# Design review: a nanobody against a bacterial integron gene cassette protein

The starting design is a 118-residue nanobody that lies across a set of strands in its target, a bacterial integron gene cassette protein, and reaches the target's C-terminal loop region. Every structure and outcome here is computed by structure prediction, and none comes from a binding measurement.

Target sequence: MNYKVKLSLIVRDVDKTCFCSGSKELNLPFAPFSGLRLHEEMQVYTLAAVGWADHEQCFYGSIEISEELLPDGDLIDMDFLVETAKSTGWVGFNKIHKAQV

Starting design: QVQLVESGGGLVQAGGSLRLSCAASGFVSSILFIAWFRRAPGKEREFVAAIIGFTGRTFYTDSVKGRFTISRDHAKNTVSLQMNSLRPEDTAVYYCATSLYGEEGEYWGQGTRVTVSA

Structure prediction before any mutation:
Amino acid sequence: MNYKVKLSLIVRDVDKTCFCSGSKELNLPFAPFSGLRLHEEMQVYTLAAVGWADHEQCFYGSIEISEELLPDGDLIDMDFLVETAKSTGWVGFNKIHKAQV
Amino acid sequence: QVQLVESGGGLVQAGGSLRLSCAASGFVSSILFIAWFRRAPGKEREFVAAIIGFTGRTFYTDSVKGRFTISRDHAKNTVSLQMNSLRPEDTAVYYCATSLYGEEGEYWGQGTRVTVSA
């Protein structure tokens, strides 16, 4: 038995001046739940919220991640996070850039 | 195919309030988010606020936190932006935008003009 799951991935910048979002559809052999860790090639995504859409007969799951400033000063930035997600089949990620100062 | 129509713009004095509305028509069951952006004269479009279609979680740019509130009216299938304590710097054309699951792009409305006078 497979459960259809529509996932959203929200990527926030460190200053919270913009965001971008993407989506992915999966079939899981079990019902998804909050806290489920989805291991992908270069990233682990944790489901924050899960719901059932009765009219679509599928689950929805949401994931929120942020840019990360590392202790050495390097930034894991939105472009890297988006490129990583796209490499494993996430789509969308409208080019909504930070406001220029 | 989704069409977005903004309304509620106008002229208001600083310190005043306006409520913008965004009416979405077409397919609503696959909406990823609905968001407000704004463009001031001579500037690039910037993010203002978003509401996530499934969860209803809201996000704001820092300059509007505490003054603007995005909300969704499920009965009317609209998203609103309540703008309080308006400042001249909030003068812009305000656009609503949405994206759907599985799609690369987004849909934009035509915009509604907000002018805040000193």

Numbering is sequential along each chain and follows no antibody scheme. Binder F33, A35, F47 and A50 gather around target F19, while binder L32 lies against target S8, S21 and G22. In CDR2, I52 meets target I10, F54 rests on target V50, G51 and Y60, and R57 forms a salt bridge with target E64. In CDR3, Y101 covers target K6, L7, S8, S23 and Y60, and E106 hydrogen-bonds to target N94.

## 1. S to K at position 30

Binder S30, in CDR1, only grazes target K6, E56 and Y60. Lysine is predicted to be harmless but no help, so serine stays. K30 finds no lasting partner. Elsewhere, new hydrogen bonds to target R12 and K16 may offset binder F54's lost packing against V50 and G51.

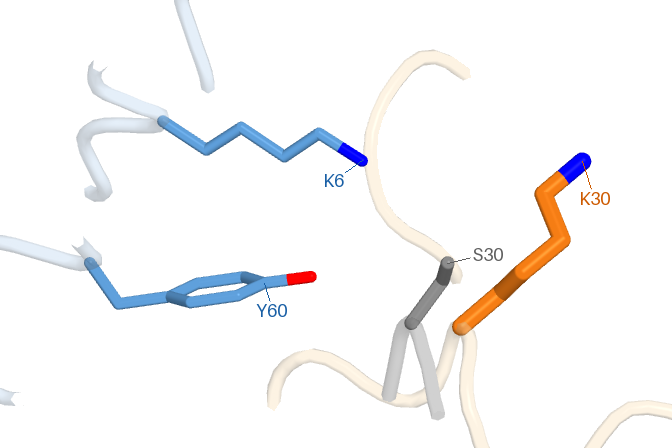
S to K at position 30, with the old side chain gray, the new one orange, and target K6 and Y60 blue. Throughout, dashed lines are the polar contacts of just the one model drawn; a bond that most other predictions lack is treated as absent in the text.

## 2. S to Q at position 99

Binder S99, in CDR3, makes only marginal contact with target N94. Glutamine is predicted to strengthen binding, and this mutant becomes the best design so far. Q99 hydrogen-bonds to both the backbone and the side chain of target S21, probably because its longer amide spans a gap that serine cannot. Binder F54 also gains contact with target S62, while binder R57 comes near the like-charged target R12.

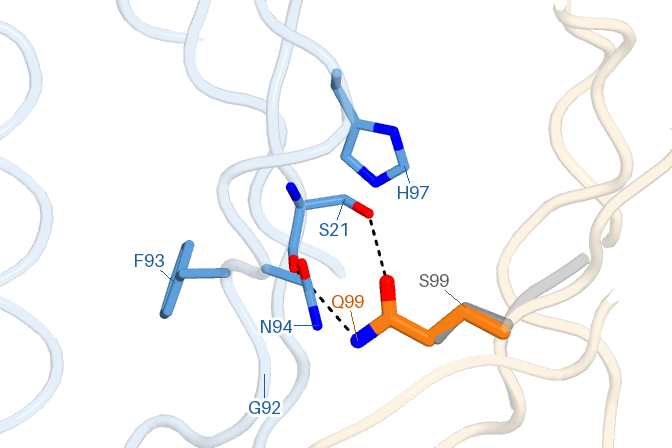
S to Q at position 99, with target S21, N94 and H97.

## 3. Q to R at position 99

Arginine replaces the glutamine that bonds to target S21. The predicted effect is strongly negative, and Q99 stays. The mutant has no reliable placement on the target. A longer, charged group that cannot accept hydrogen bonds may fit poorly where the amide sits.

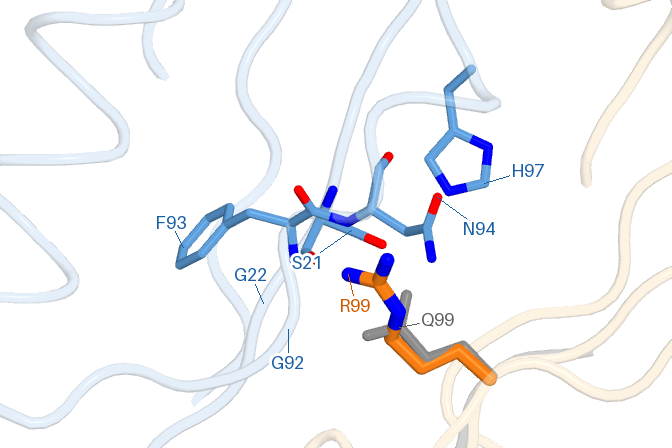
Q to R at position 99, overlaid on the earlier pose beside target S21, G22 and N94.

## 4. L to G at position 32

Binder L32, in CDR1, lies against target S8, S21 and G22. Glycine is expected to hurt badly, so leucine is kept. No convincing complex emerges. Removing the side chain plausibly leaves a gap and makes the loop more flexible.

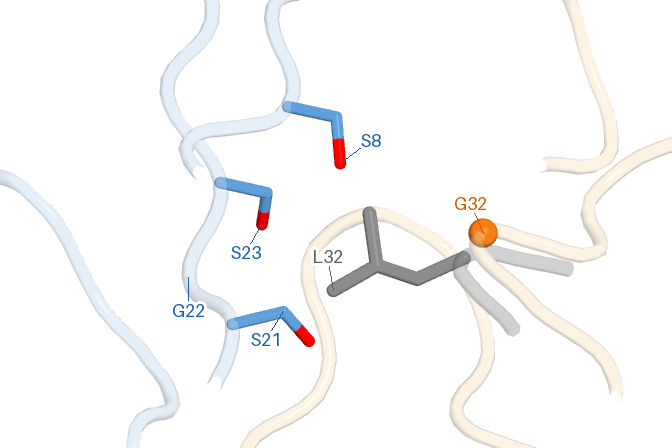
L to G at position 32, with target S8, S21, G22 and S23.

## 5. I to F at position 52

Binder I52, in CDR2, contacts only target I10. The phenylalanine mutant is far superior by the score and becomes the best design so far. Its ring keeps I10 and adds target F19 and S21. Binder L32 and Q99 lose their contacts with S21, which suggests that fuller coverage of this largely hydrophobic patch outweighs even the lost hydrogen bonds.

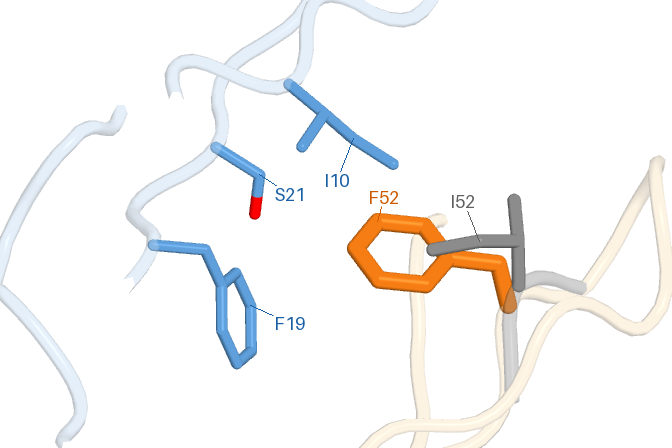
I to F at position 52, with target I10, F19 and S21.

## 6. S to N at position 30

In the best design so far, binder S30 now hydrogen-bonds to target K6, E56 and Y60. Asparagine is predicted to weaken binding greatly and is dropped. N30 merely brushes target A53 and E56, and binder L32 loses contact with target S23. The larger amide apparently cannot reproduce the geometry of the small hydroxyl.

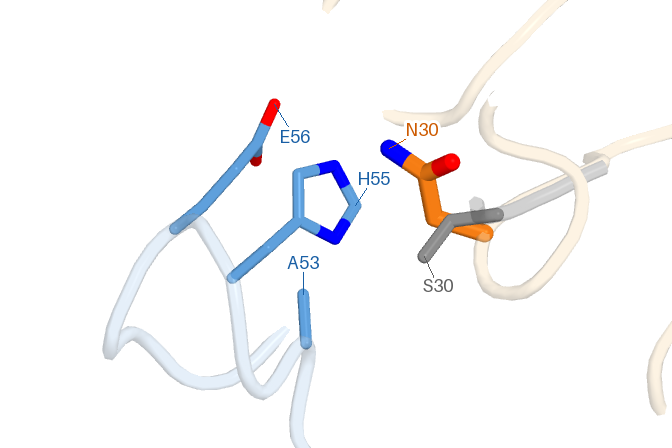
S to N at position 30, with the old binder overlaid on the new pose near target A53, H55 and E56.

## 7. T to V at position 58

Binder T58, in CDR2, has no consistent contact with the target. The predicted effect of valine is neutral, and threonine stays. V58 only skims target Q100 and V101, so exchanging a hydroxyl for a methyl probably matters little at this edge.

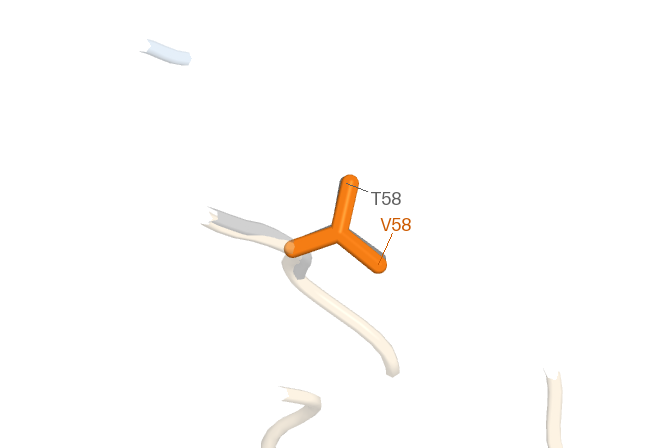
T to V at position 58, with no target residue near enough to be drawn.

## 8. F to L at position 54

Binder F54, in CDR2, spreads over target A49, V50, G51, Y60, G61 and S62. Leucine is predicted to be very harmful and is not kept. The model cannot settle on a bound arrangement. The target's glycines likely leave a shallow surface that suits a flat ring better than a branched side chain.

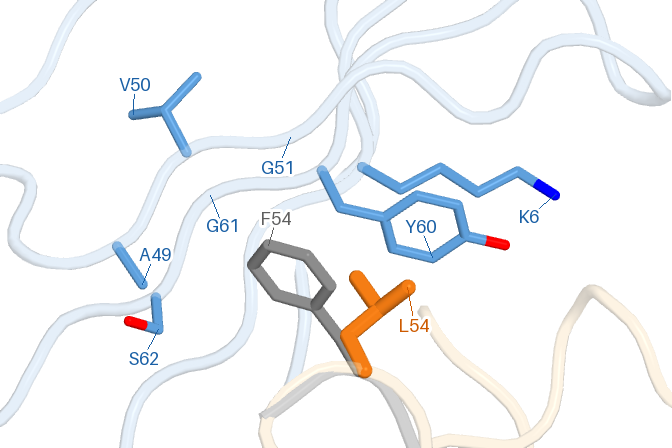
F to L at position 54, overlaid on the earlier pose at target A49 to G51 and Y60 to S62.

## 9. F to V at position 54

Valine takes the place of the same ring over target A49 to G51 and Y60 to S62. This mutant is far inferior by the score, and F54 remains. Again there is no trustworthy pose. Together with leucine, valine suggests that hydrophobicity alone is not enough here.

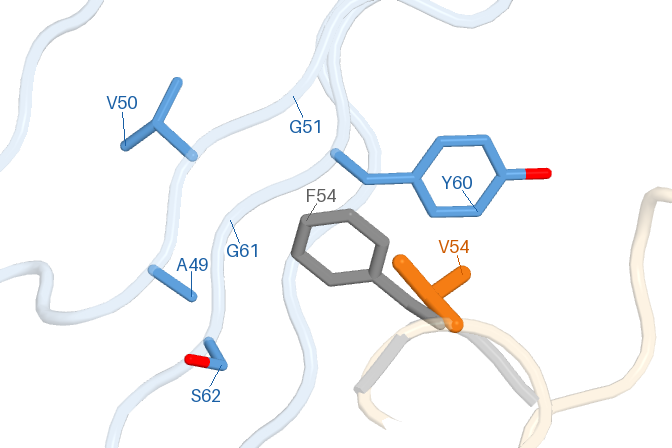
F to V at position 54, overlaid on the earlier pose beside target V50, G51, Y60 and G61.

## 10. E to H at position 106

Binder E106, in CDR3, rests against target N94 and hydrogen-bonds to it. Histidine is expected to hurt considerably, so glutamate stays. H106 holds no stable contact with the target. Its ring may lack the reach and orientation that let a carboxylate accept a bond from N94.

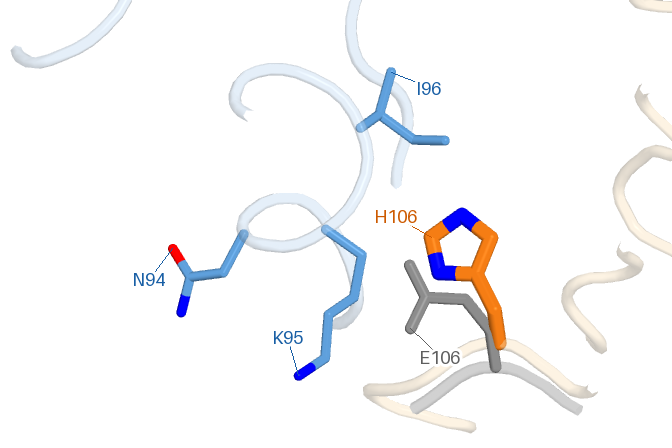
E to H at position 106, with target N94, K95 and I96.

## 11. F to W at position 52

Binder F52 covers target I10, F19 and S21. The predicted effect of tryptophan is strongly negative, and phenylalanine is retained. W52 touches the same residues, and binder L32 and Q99 regain their contacts with S21, but L32 loses target S23 and binder E104 loses target V91. The bulkier ring may shift neighboring loops, though the contacts do not explain so large a drop.

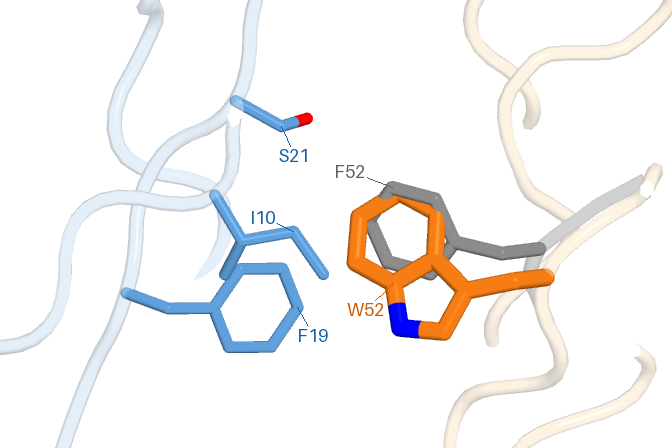
F to W at position 52, with target I10, F19 and S21.

## 12. S to R at position 30

Arginine replaces the serine that bonds to target K6, E56 and Y60. It is predicted to weaken binding, and S30 stays. Those hydrogen bonds disappear, and R30 puts a positive charge near target K6. Both changes probably contribute. Lysine may cost nothing in the starting design because serine has no such bonds to lose there.

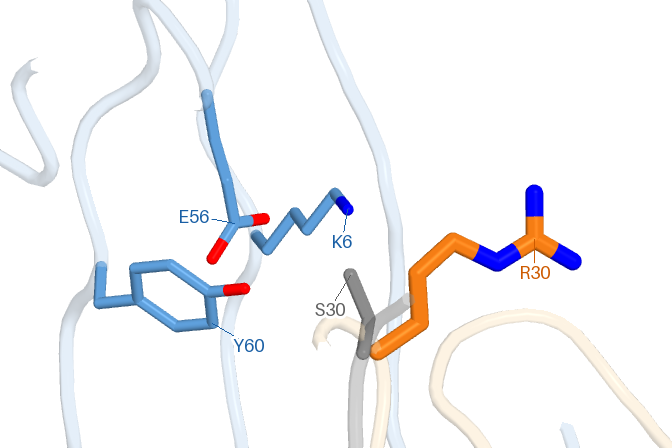
S to R at position 30, with target K6, E56 and Y60.

## 13. L to V at position 32

Binder L32 now sits against target S8, G22 and S23. Valine is predicted to be harmless, with no advantage, so leucine stays. V32 touches these residues and target S21 only lightly, while binder Q99 recovers a hydrogen bond to S21. Unlike glycine, valine may keep enough bulk to support the loop.

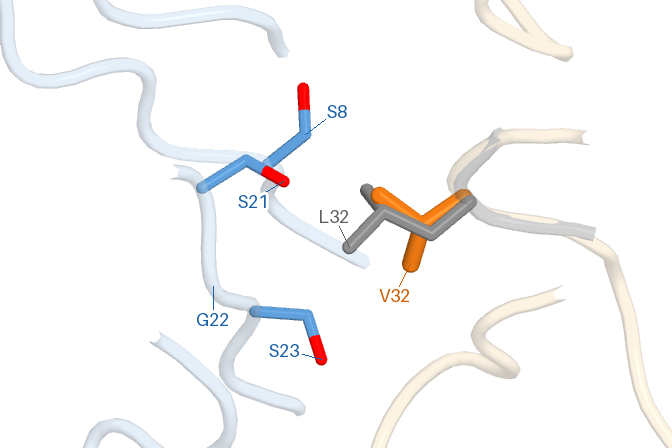
L to V at position 32, with target S8, S21, G22 and S23.

## 14. F to N at position 33

Binder F33, in CDR1, has only a glancing contact with target S21 in the best design so far. Asparagine is predicted to be helpful, and the substitution is carried forward. N33 hydrogen-bonds to S21, and binder Q99 again bonds to that residue's backbone and side chain. With binder F52 covering target F19, a small polar group seems more useful here than another ring.

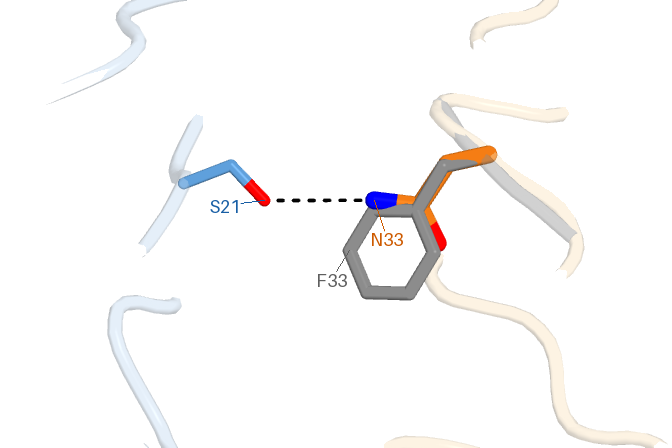
F to N at position 33, with target S21.

## 15. L to F at position 100

Binder L100, in CDR3, scarcely reaches target S23. The phenylalanine mutant is far inferior by the score and is set aside. It yields no dependable complex, so contacts cannot explain the result. The ring might crowd the interface or disturb the shape of CDR3.

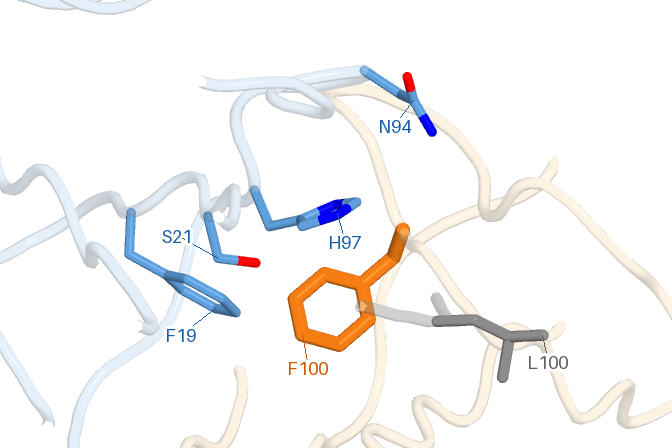
L to F at position 100, overlaid on the earlier pose near target F19, S21, N94 and H97.

## 16. Q to L at position 99

Binder Q99 bonds to the backbone and side chain of target S21. Leucine is predicted to weaken binding sharply, and glutamine stays. The binder's placement becomes uncertain. Leucine's side chain cannot form hydrogen bonds, and the serine and arginine results suggest that a polar group here also needs suitable length and chemistry.

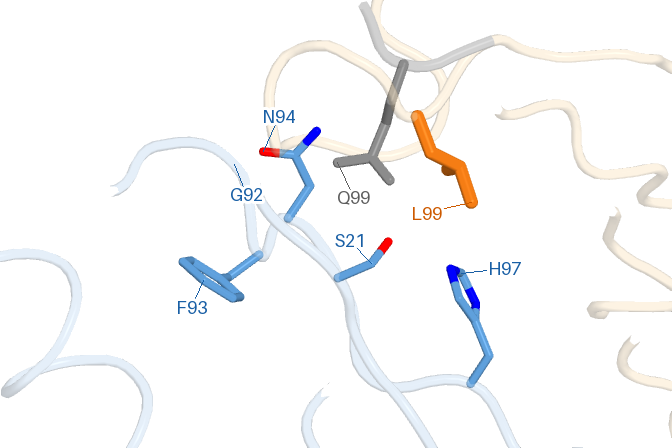
Q to L at position 99, overlaid on the earlier pose beside target S21, N94 and H97.

## 17. L to V at position 32, alongside N33

With N33 next door, binder L32 still contacts target S8, G22 and S23. The valine mutant is about level by the score, and leucine is kept. V32 makes only faint contact with those residues, and binder S30 loses its bond to target E56. Close packing at position 32 again appears dispensable if some side chain remains.

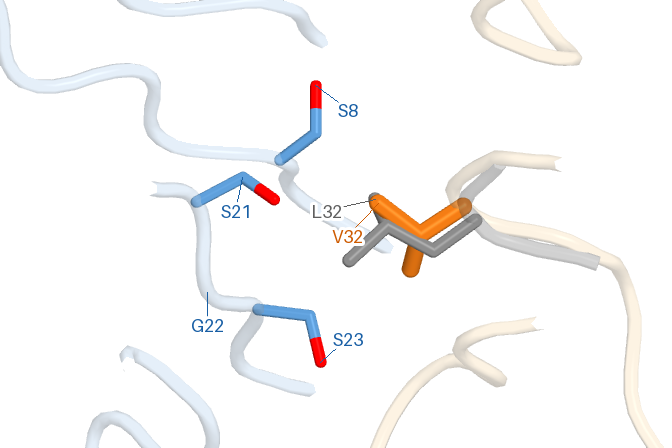
L to V at position 32, with target S8 and S21 to S23.

## 18. E to W at position 104

Binder E104, in CDR3, leans on target V91 and bonds through its backbone to target N94. Tryptophan is predicted to be very harmful, so glutamate remains. No well-defined pose results. A backbone bond needs no particular side chain, so the likelier cause is the bulk of the indole or the loss of charge.

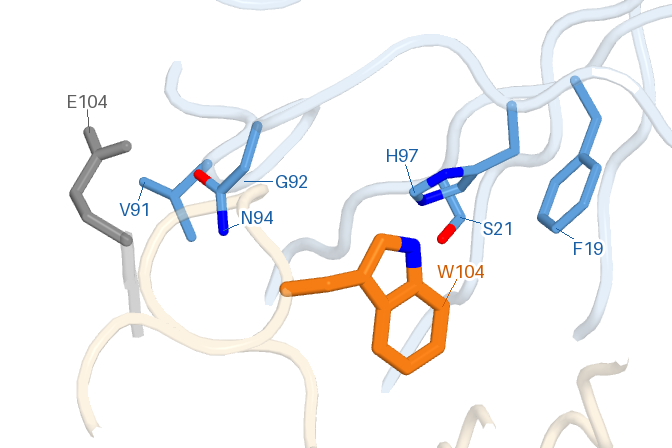
E to W at position 104, overlaid on the earlier pose near target V91, G92 and N94.

## 19. E to L at position 106

Leucine replaces the glutamate that touches and hydrogen-bonds to target N94. It is expected to hurt, and E106 stays. L106 hardly reaches N94 and has no polar group to offer it. As with histidine, the lost hydrogen bond is a likely cost.

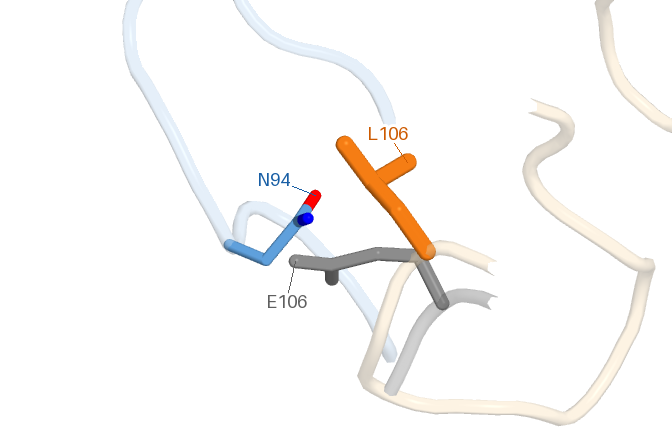
E to L at position 106, with target N94.

## The best design and what the target favors

The best design overall combines S to Q at position 99, I to F at position 52 and F to N at position 33. It is far superior to the start by the score, and its interface is predicted with confidence.

Final design: QVQLVESGGGLVQAGGSLRLSCAASGFVSSILNIAWFRRAPGKEREFVAAIFGFTGRTFYTDSVKGRFTISRDHAKNTVSLQMNSLRPEDTAVYYCATQLYGEEGEYWGQGTRVTVSA

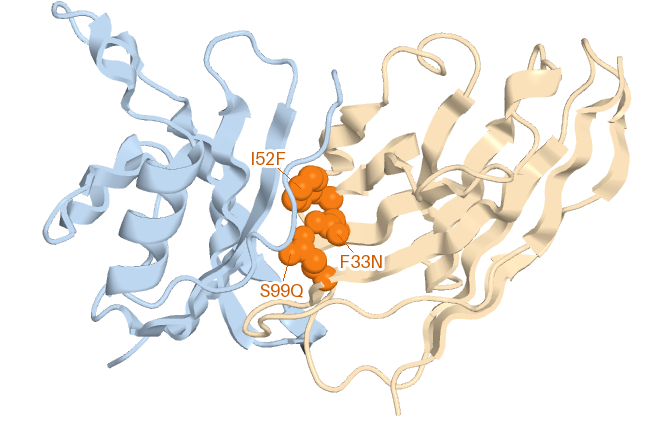
The final complex, with the target pale blue, the binder pale orange and the side chains that differ from the start as orange spheres.

The predictions favor aromatic cover over the target's strands. Binder F52 spans target I10, F19 and S21, where isoleucine seems too small and tryptophan too large. Binder F54 lies over target G51 and G61, and neither leucine nor valine can stand in for it. Binder F47, F59 and Y101 add further packing, R57 pairs with target E64, and framework Y60, D62 and K65 hydrogen-bond to the target's last two residues, although no mutant tests these positions.

Around those rings, the predictions favor closely fitted polar groups: binder N33 and Q99 at target S21, binder S30 among target K6, E56 and Y60, and binder E106 at target N94. Binder position 32 accepts leucine or valine, and position 58 threonine or valine. The predictions argue against glycine at 32, larger residues at 30 once its hydrogen bonds are in place, arginine or leucine at 99, bulky aromatics at 100 and 104, and giving up the carboxylate at 106.